Biochemist: The target is a PPOX class F420-dependent oxidoreductase from Actinomycetota, possibly just one domain of it: MAISDDARTLLEQPLFASLATIGPDGHPQVTVVWLHVEGDHVVFNTAEGRAKHRNMAADPRVTILLLDPANGYRYAELRGTVAMTTEGGDAGIDALAQKYLGTDYPFQRDGEVRVQCLMSIDSEHWMG

The starting binder is a nanobody, numbered sequentially along its chain: QVQLVESGGGSVQAGGSLRLSCAASGKIYGILVSGWFRQAPGKEREGVAALLMVDGITYYADSVKGRFTVSLDNAKNTVYLQMNSLKPEDTALYYCAAYVTILDSSGRAKVELYWGQGTQVTVSA

Predicted complex (target, then binder):
């Protein structure tokens, strides 16, 4: 589905977004991610071997919480599914680093494989 | 306004240890990256150690790996650099730097890079 204007206003900012993934025992795992928008997809990046990467490979359903940084009572829950690819993974983390730090990503490790994550939105729910 | 203030510098003999502190003050809504840089006279500033808060990843320059440890105390908004087994070539002015999320006047988040004023470390043979 299309991303609402209100959600885009939050997503354009360099926010600390909460990403929930489904762990192997069904227990949710929540981590902080950098994200941006490409068309109607929420885009983030991870690396092979991370717990969130394994979780999303086994079950692509994810939830993102977007908090308004000026008002903790205003937030959006975005639910959807993620498609992952290593193609363009380095360019993807560099694009996020440009948004958040103003520079290319300076922390890539030897042998690390970056993974682009494209989230399609199934539902959007607002509080506040 | 956000300010970074370093402390803990000084003189030490080779083989000794020092712990640098970088205290962040002001209205901070998040720290994305914090790190330490150093500059010896007549040389370019070089990165020493960094901590990426999103992934918990640490980075160390090859020249300090195994000797230096970067850490963060979130409760005190303070970044530390523990420097062990110091060598004369570690002599430099040490700066902390941080990418910090603040809110602008319209309540929108933005990230800015802040630098401390530096603290001198001198290691004698």
């Amino acid at each position: 589905m299309a991303i609402s204007d209100d959600a885009r206003t939050l997503l354009e900012q360099p926010l600390f977004a909460s990403l929930a993934t489904i762990g192997p025992d069904g227990h949710p795992q929540v981590t902080v991610v950098w994200l941006h928008v490409e068309g109607d997809h929420v885009v983030f990046n991870t690396a092979e071997g991370r717990a969130k990467h394994r979780n999303m490979a086994a079950d692509p359903r994810v939830t993102i919480l977007l908090l308004d940084p000026a008002n903790g009572y205003r937030y959006a829950e975005l639910r959807g599914t993620v498609a992952m690819t290593t193609e363009g993974g380095d360019a993807g983390i560099d694009a996020l680093a440009q948004k958040y730090l103003g520079t290319d990503y300076p922390f890539q490790r030897d042998g690390e494989v970056r993974v682009q994550c494209l989230m399609s939105i199934d539902s959007e729910h607002w509080m506040g | 306004q956000v300010q970074l203030v370093e402390s803990g510098g000084g003189s030490v003999q080779a083989g000794g240890s020092l712990r640098l502190s970088c205290a962040a003050s002001g209205k901070i809504y998040g720290i994305l990256v914090s790190g330490w840089f150093r500059q010896a006279p007549g040389k370019e500033r070089e990165g020493v150690a960094a901590l990426l808060m999103v992934d918990g990843i640490t980075y160390y320059a090859d020249s300090v790996k195994g000797r230096f440890t970067v850490s963060l105390d979130n409760a005190k908004n303070t970044v530390y650099l523990q420097m062990n087994s110091l060598k004369p070539e570690d002599t430099a002015l040490y700066y902390c730097a941080a990418y910090v999320t603040i809110l602008d006047s319209s309540g929108r988040a933005k990230v800015e890079l802040y630098w401390g004023q530096g603290t001198q470390v001198t290691v004698s043979a």

Structural biologist: All structures and effects on binding here are computed estimates, untested by experiment.

Biochemist: Take Tyr29Phe + Leu32Tyr, in the binder's CDR1. Tyr29 has no stable contact, while Leu32 rests against the target's Phe16, Trp34, Tyr100 and Leu101. Does this improve predicted binding?

Structural biologist: No, it makes it worse, so the starting design remains our reference. Phe29 reaches the target's Pro69. Tyr32 touches the target's Pro14, hydrogen-bonds to its backbone and keeps Phe16 and Tyr100, but loses Trp34 and Leu101. That lost hydrophobic packing may outweigh the gains.

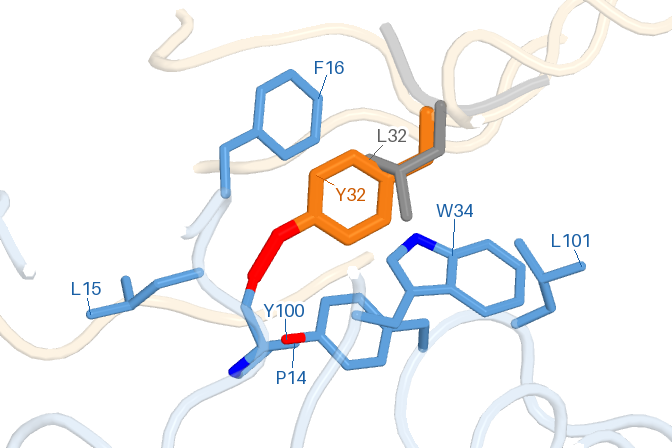
Leu32Tyr, with the old side chain gray, the new one orange, and target residues including Pro14, Phe16, Trp34 and Leu101 blue. Throughout, dashed lines are the polar contacts of just the one model drawn; the text follows the consensus of the predictions, so the two can differ.

Biochemist: In Gly30Arg + Gly107Asn, CDR1's Gly30 grazes the target's Phe16, and CDR3's Gly107 its Pro69 and Ala70. Is this predicted to strengthen binding?

Structural biologist: No, it's probably neutral, and the reference stays. Arg30 finds no lasting partner, and Asn107 meets the target's Ala70. The binder's Val54 gains the target's Phe16, while the binder's Leu32 loses Trp34, Tyr100 and Leu101, so gains and losses may cancel.

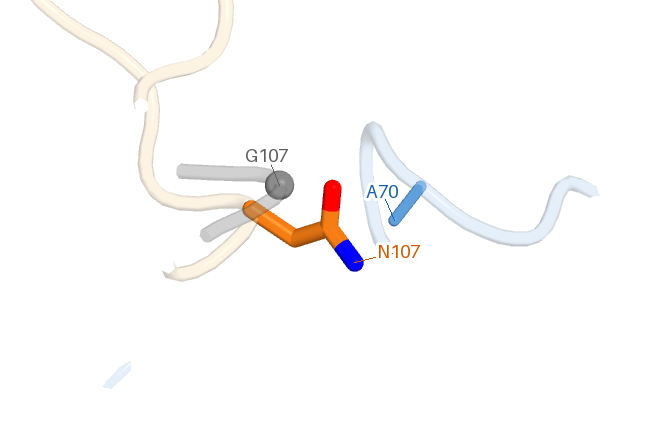
Gly107Asn beside the target's Ala70.

Biochemist: Now Val54Phe + Leu103Tyr. Val54 in CDR2 lies against the target's Val33 and Trp34, and Leu103 in CDR3 against its Pro69. Is the target expected to be bound less tightly?

Structural biologist: Yes, much less tightly. No reliable bound arrangement emerges. Both substitutions put aromatic rings where smaller aliphatic groups fit, so crowding is plausible at either site.

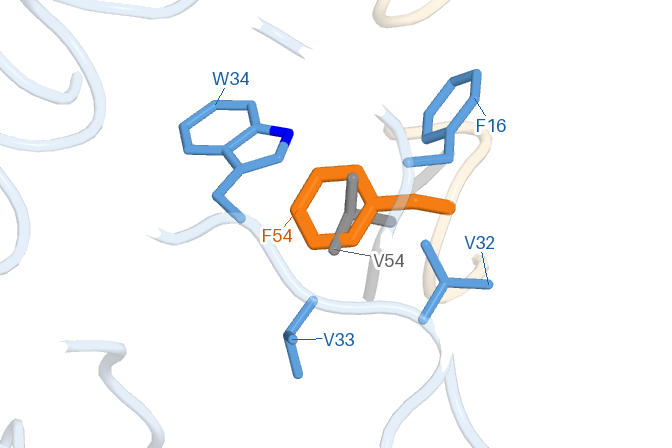
Val54Phe with the target's Phe16, Val32, Val33 and Trp34.

Biochemist: With Leu52Ser + Gly107Tyr, CDR2's Leu52 starts among the target's Trp34, Tyr105 and Phe107, and the binder's Gly107 at the fringe of Pro69 and Ala70. Does predicted binding rise?

Structural biologist: No, it falls, and the binder's placement becomes uncertain. Small, polar serine would cover those aromatic rings poorly, though tyrosine at the binder's 107 could also contribute.

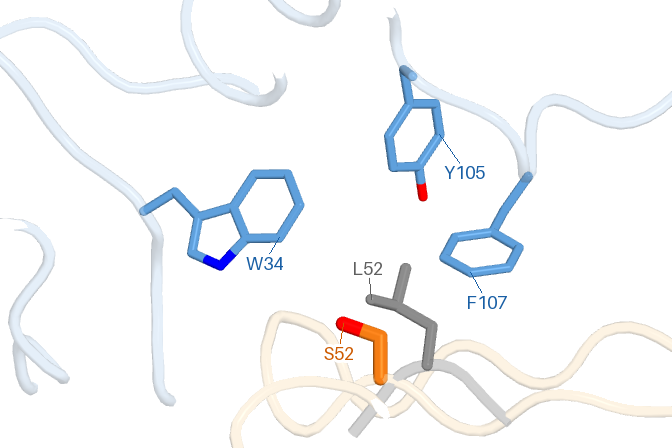
Leu52Ser with the target's Trp34, Tyr105 and Phe107.

Biochemist: Next is Val54Met + Ala109Asn. The binder's Val54 contacts the target's Val33 and Trp34. CDR3's Ala109 touches the target's Pro69 and makes a backbone hydrogen bond to Gln13. Keep or toss?

Structural biologist: Toss; predicted binding worsens sharply, with no dependable model of the complex. Long, flexible methionine may fit less well than valine, or polar asparagine may sit badly against proline.

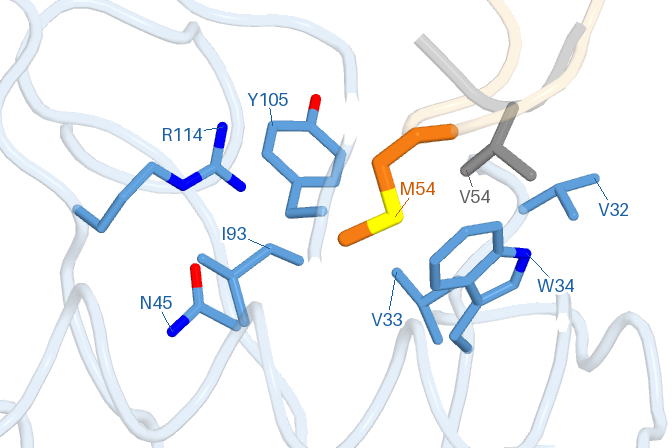
Val54Met with target residues including Val32, Val33, Trp34 and Tyr105.

Biochemist: In Gly30Lys + Thr58Pro, the binder's Gly30 brushes the target's Phe16, and CDR2's Thr58 brushes the target's Arg109. Does the pair improve modeled binding?

Structural biologist: No, it makes it worse, and the docking is unresolved. Such light contacts explain little. Arginine is tolerated at 30 in an earlier design, so I suspect proline of distorting the CDR2 backbone.

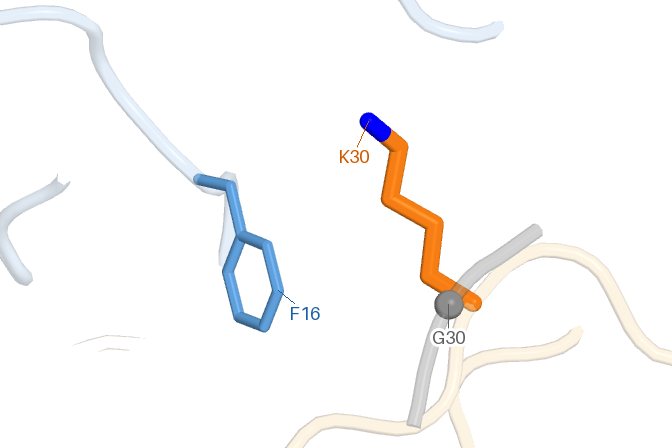
Gly30Lys near the target's Phe16.

Biochemist: Consider Leu32Tyr alone, replacing the binder's leucine that lies against the target's Phe16, Trp34, Tyr100 and Leu101. Is it expected to strengthen binding?

Structural biologist: No, it probably weakens it greatly, leaving no trustworthy binding geometry. Here the substitution is isolated, and the hydrophobic site seems to suit leucine better than a longer, polar-tipped ring. Why the loss is milder alongside Tyr29Phe is unclear.

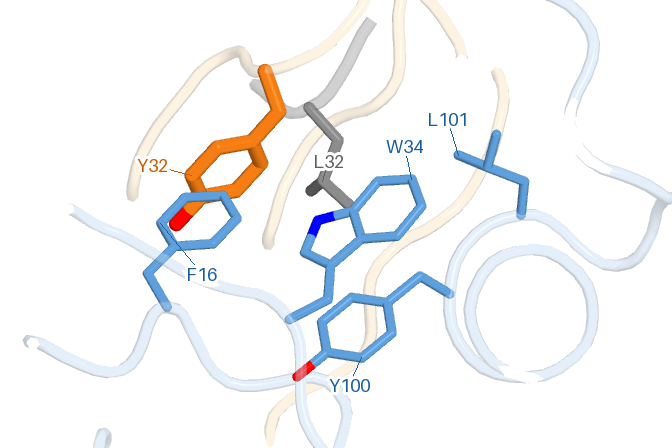
Leu32Tyr laid onto the earlier design's pose, with the target's Phe16, Trp34, Tyr100 and Leu101.

Biochemist: Tyr99Leu + Lys110Trp changes CDR3, where Tyr99 leans on the target's Leu101 and Lys110 skims its Pro14. Should we expect looser binding?

Structural biologist: Yes, far looser, and the binder has no well-defined position. Leucine lacks tyrosine's reach and polar tip, while tryptophan swaps a charge for bulk. Either could matter.

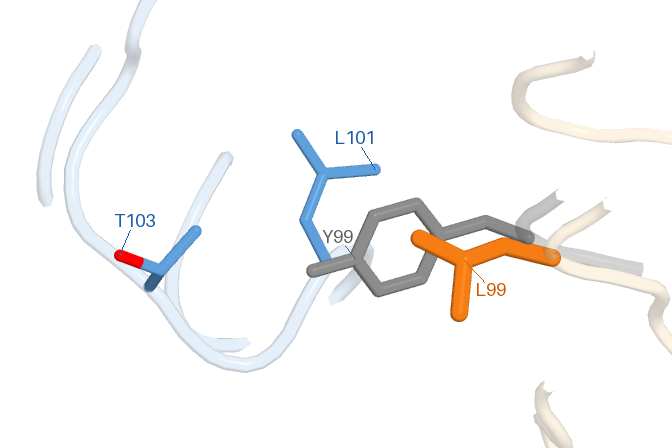
Tyr99Leu with the target's Leu101 and Thr103.

Biochemist: Ile57Glu replaces a CDR2 residue that lies against the target's Arg109. Can you determine whether predicted binding rises?

Structural biologist: It stays flat, so the reference is unchanged. Glu57 still lies against the target's Arg109 and forms salt bridges with it and Arg50, but also approaches the target's Glu112. That repulsion, and the cost of stripping water from a charge, may offset the attraction.

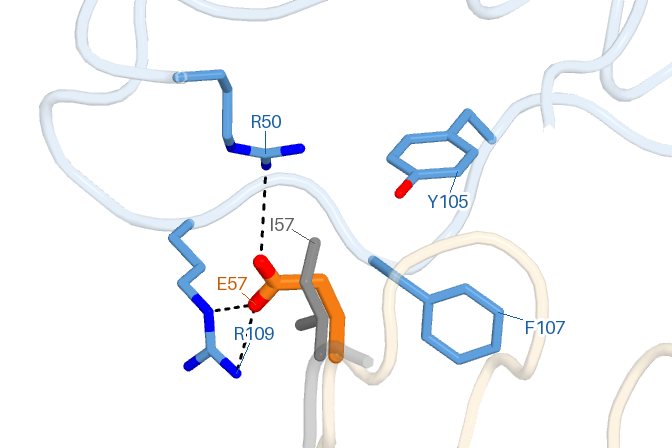
Ile57Glu with the target's Arg50, Tyr105, Phe107 and Arg109.

Biochemist: Then Val54Ile + Ala109Leu. The binder's Val54 meets the target's Val33 and Trp34, and its Ala109 meets Pro69 and bonds through the backbone to Gln13. Keep or toss?

Structural biologist: Either; predicted binding is about the same, and the reference stands. Those contacts all survive. Ile54 adds the target's Val32, Leu109 adds its Pro14 and Leu15, and the binder's Tyr29 gains Phe16. Branched aliphatic groups seem tolerated at both sites, but more contact brings no evident benefit.

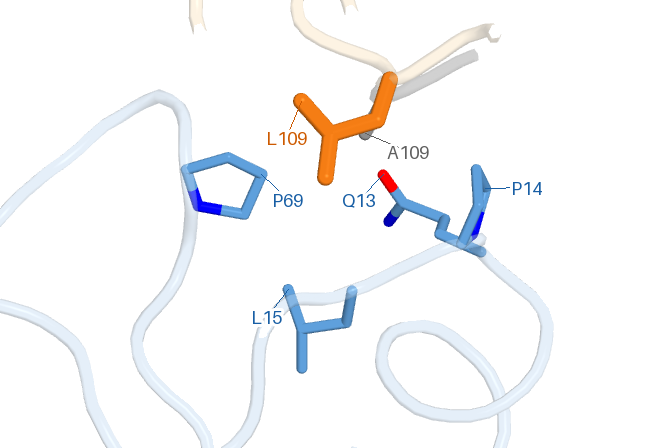
Ala109Leu with the target's Gln13, Pro14, Leu15 and Pro69.

Biochemist: In Leu103Phe + Gly107Leu, the binder's Leu103 rests on the target's Pro69, and its Gly107 just reaches Pro69 and Ala70. Does this improve computed binding?

Structural biologist: No, it makes it much worse, without a credible bound structure. Enlarging both residues may crowd the same target loop. Asparagine is tolerated at the binder's 107, perhaps because it can adopt glycine-like backbone angles more readily than leucine or tyrosine.

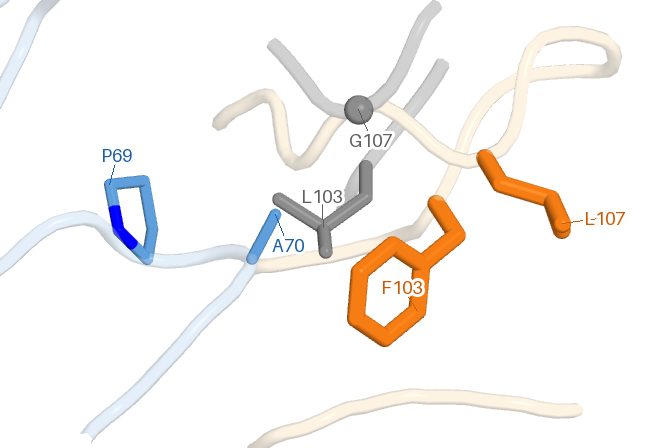
Leu103Phe + Gly107Leu with the target's Pro69 and Ala70.

Biochemist: What about Ser34Ala + Asp55Glu? CDR1's Ser34 has no consistent target contact, and CDR2's Asp55 forms a salt bridge with the target's Arg50. Is the pair predicted to strengthen binding?

Structural biologist: Yes, it is, and this becomes the reference. Glu55 keeps the target's Arg50 and also pairs with Arg114, presumably thanks to its extra methylene. Ala34 still has no regular partner, but it could act within the binder, so the credit can't be divided.

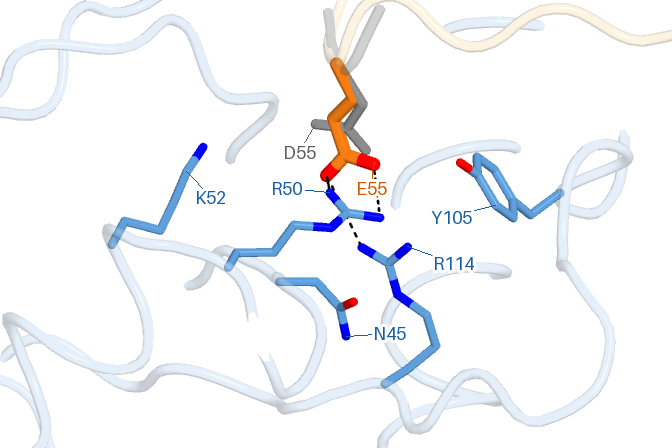
Asp55Glu with target residues including Arg50, Tyr105 and Arg114.

Biochemist: On that background comes Tyr29Pro + Ile57Phe. The binder's Tyr29 now rests on the target's Pro69, while Ile57 only grazes Arg50, Tyr105 and Phe107. Is the target predicted to be held less tightly?

Structural biologist: Yes, less tightly. Pro29 loses steady contact, and Phe57 settles against the target's Arg50. The binder's Leu32 loses the target's Leu101, and Leu52 loses Trp34. The binder's Val111 gains the target's Tyr100, but its Asp62 nears the target's Asp110. Lost packing and like-charge repulsion may both contribute.

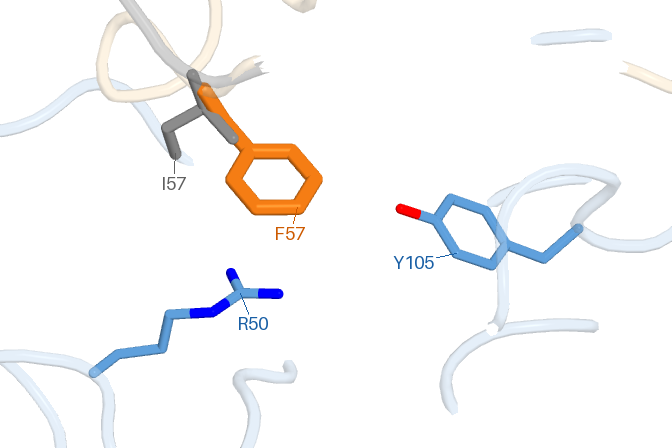
Ile57Phe with the target's Arg50 and Tyr105, the old binder laid onto the new pose.

Biochemist: Now Ile57Arg alone, where the binder's isoleucine lightly touches the target's Arg50, Tyr105 and Phe107. Does predicted binding rise?

Structural biologist: Yes, it rises, giving a new reference. Arg57 forms a salt bridge with the target's Glu112, hydrogen-bonds to the backbone of Phe107, and lies along Phe107 and Arg109. The binder's Glu55 also gains a hydrogen bond to the target's Tyr105. These interactions apparently outweigh the nearby positive charges of the target's Arg50, Arg109 and Arg114. Glutamate here makes little difference on the starting background, so net charge alone seems a poor guide.

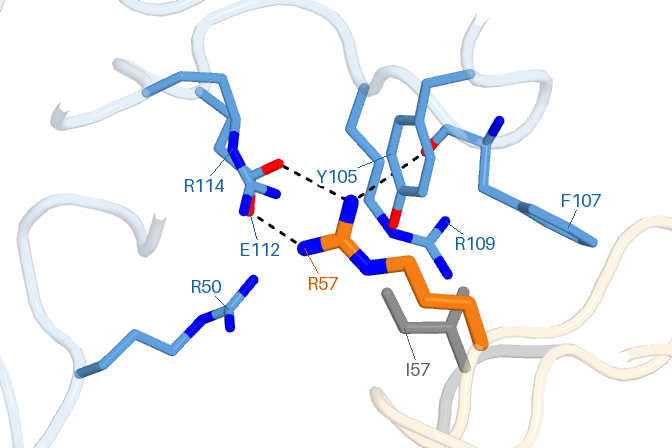
Ile57Arg with target residues including Arg50, Phe107, Arg109, Glu112 and Arg114.

Biochemist: Arg108Ser replaces a CDR3 residue lying along the target's Gln13. Keep or toss, binding-wise?

Structural biologist: Toss; modeled binding worsens. Ser108 hardly reaches the target's Gln13. The binder's Ala109 also loses the target's Pro69, and Val54 loses the target's Val32. Arginine's length probably helps seat this loop, and in the starting model it also forms a salt bridge with the target's Glu12.

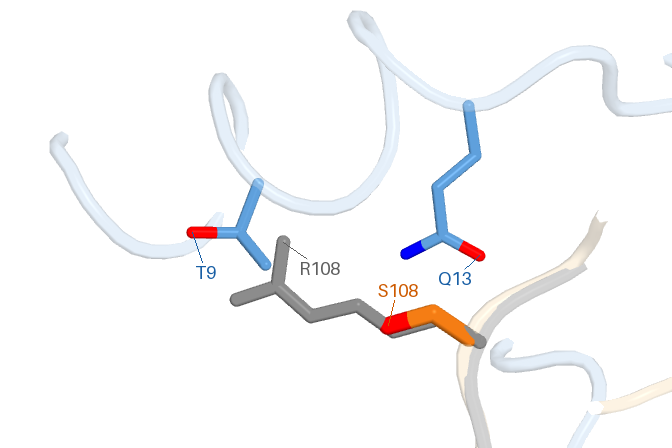
Arg108Ser with the target's Thr9 and Gln13.

Biochemist: In Tyr99Lys + Thr101Arg, CDR3's Tyr99 contacts the target's Leu101, while the binder's Thr101 skims the target's Pro14 and Phe16. Does this improve predicted binding?

Structural biologist: Yes, and it becomes the reference. Lys99 still touches the target's Leu101 and hydrogen-bonds to its backbone. Arg101 lies against the target's Pro14 and Phe16, bonding to the Pro14 backbone. The binder's Tyr29, Val33 and Leu52 lose packing against the target's Pro69, Phe107 and Trp34, respectively. Long side chains that both pack and donate hydrogen bonds seem to repay that, though neither substitution is isolated.

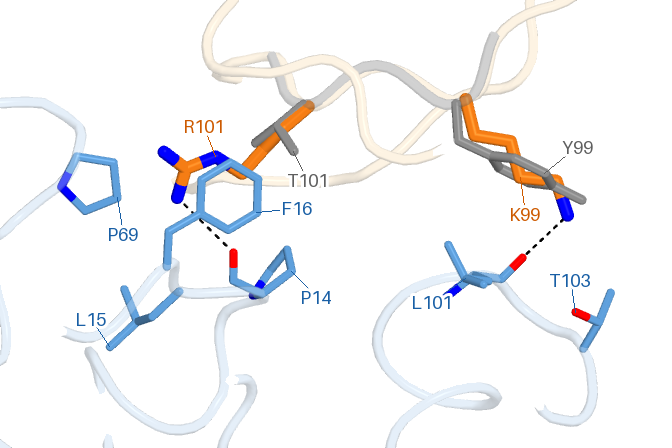
Tyr99Lys + Thr101Arg with target residues including Pro14, Phe16 and Leu101.

Biochemist: Take Tyr29His + Lys99Leu. The binder's Tyr29 now brushes the target's Phe16 and Pro69, and Lys99 has its packing and hydrogen bond with the target's Leu101. Is this expected to strengthen binding?

Structural biologist: No, it probably weakens it severely, and no convincing complex emerges. Leucine's side chain can't donate that hydrogen bond. Both designs with leucine at 99 fare badly, suggesting a preference for a long, polar-tipped residue, although each carries another substitution.

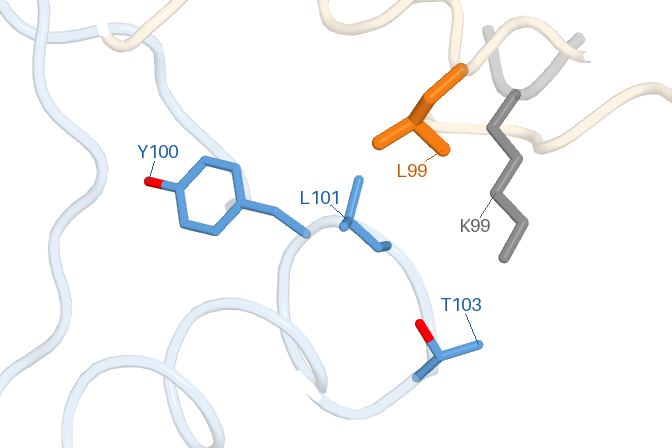
Lys99Leu with the target's Tyr100, Leu101 and Thr103.

Biochemist: Which design is best overall?

Structural biologist: The one carrying Ser34Ala + Asp55Glu + Ile57Arg + Tyr99Lys + Thr101Arg. Its predicted binding is far better than the starting design's, and its interface is modeled with confidence: QVQLVESGGGSVQAGGSLRLSCAASGKIYGILVAGWFRQAPGKEREGVAALLMVEGRTYYADSVKGRFTVSLDNAKNTVYLQMNSLKPEDTALYYCAAKVRILDSSGRAKVELYWGQGTQVTVSA

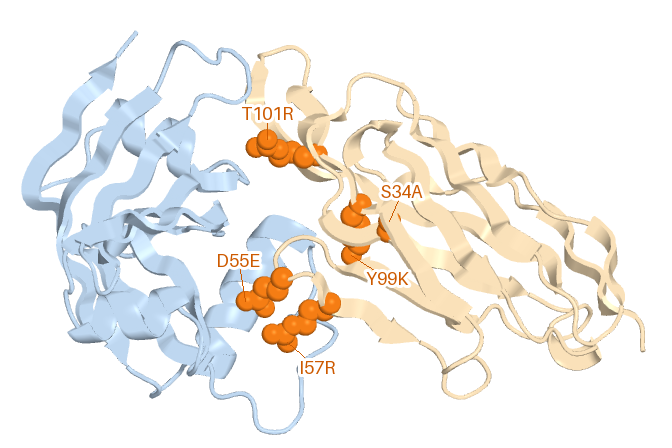
The whole final complex, target pale blue and binder pale orange, with side chains that differ from the start as orange spheres.

Biochemist: What does this target want from a binder?

Structural biologist: The predictions favor a hydrophobic center of modest side chains. The binder's Leu32 and Val33 cover the target's Leu101, with Leu32 also on Phe16 and Tyr100. The binder's Ala50, Leu52 and Tyr59 meet the target's Phe107, and valine or isoleucine at 54 meets Trp34. In CDR3, Leu103, Ala109 and Val111 cover the target's Pro14 and Pro69 region.

Around that center, they favor long charged residues with specific partners: Glu55 for the target's Arg50 and Arg114, Arg57 for its Glu112 and Phe107 backbone, and Arg108 for its Glu12 and Gln13. The binder's Lys99 and Arg101, favored as a pair, reach the target's backbone at Leu101 and Pro14.

They argue most directly against tyrosine at binder position 32 and serine at 108. Less certainly, since these come in pairs, they disfavor aromatics at 103, phenylalanine or methionine at 54, serine at 52, leucine at 99, large hydrophobic residues at 107, and proline at 29 or 58.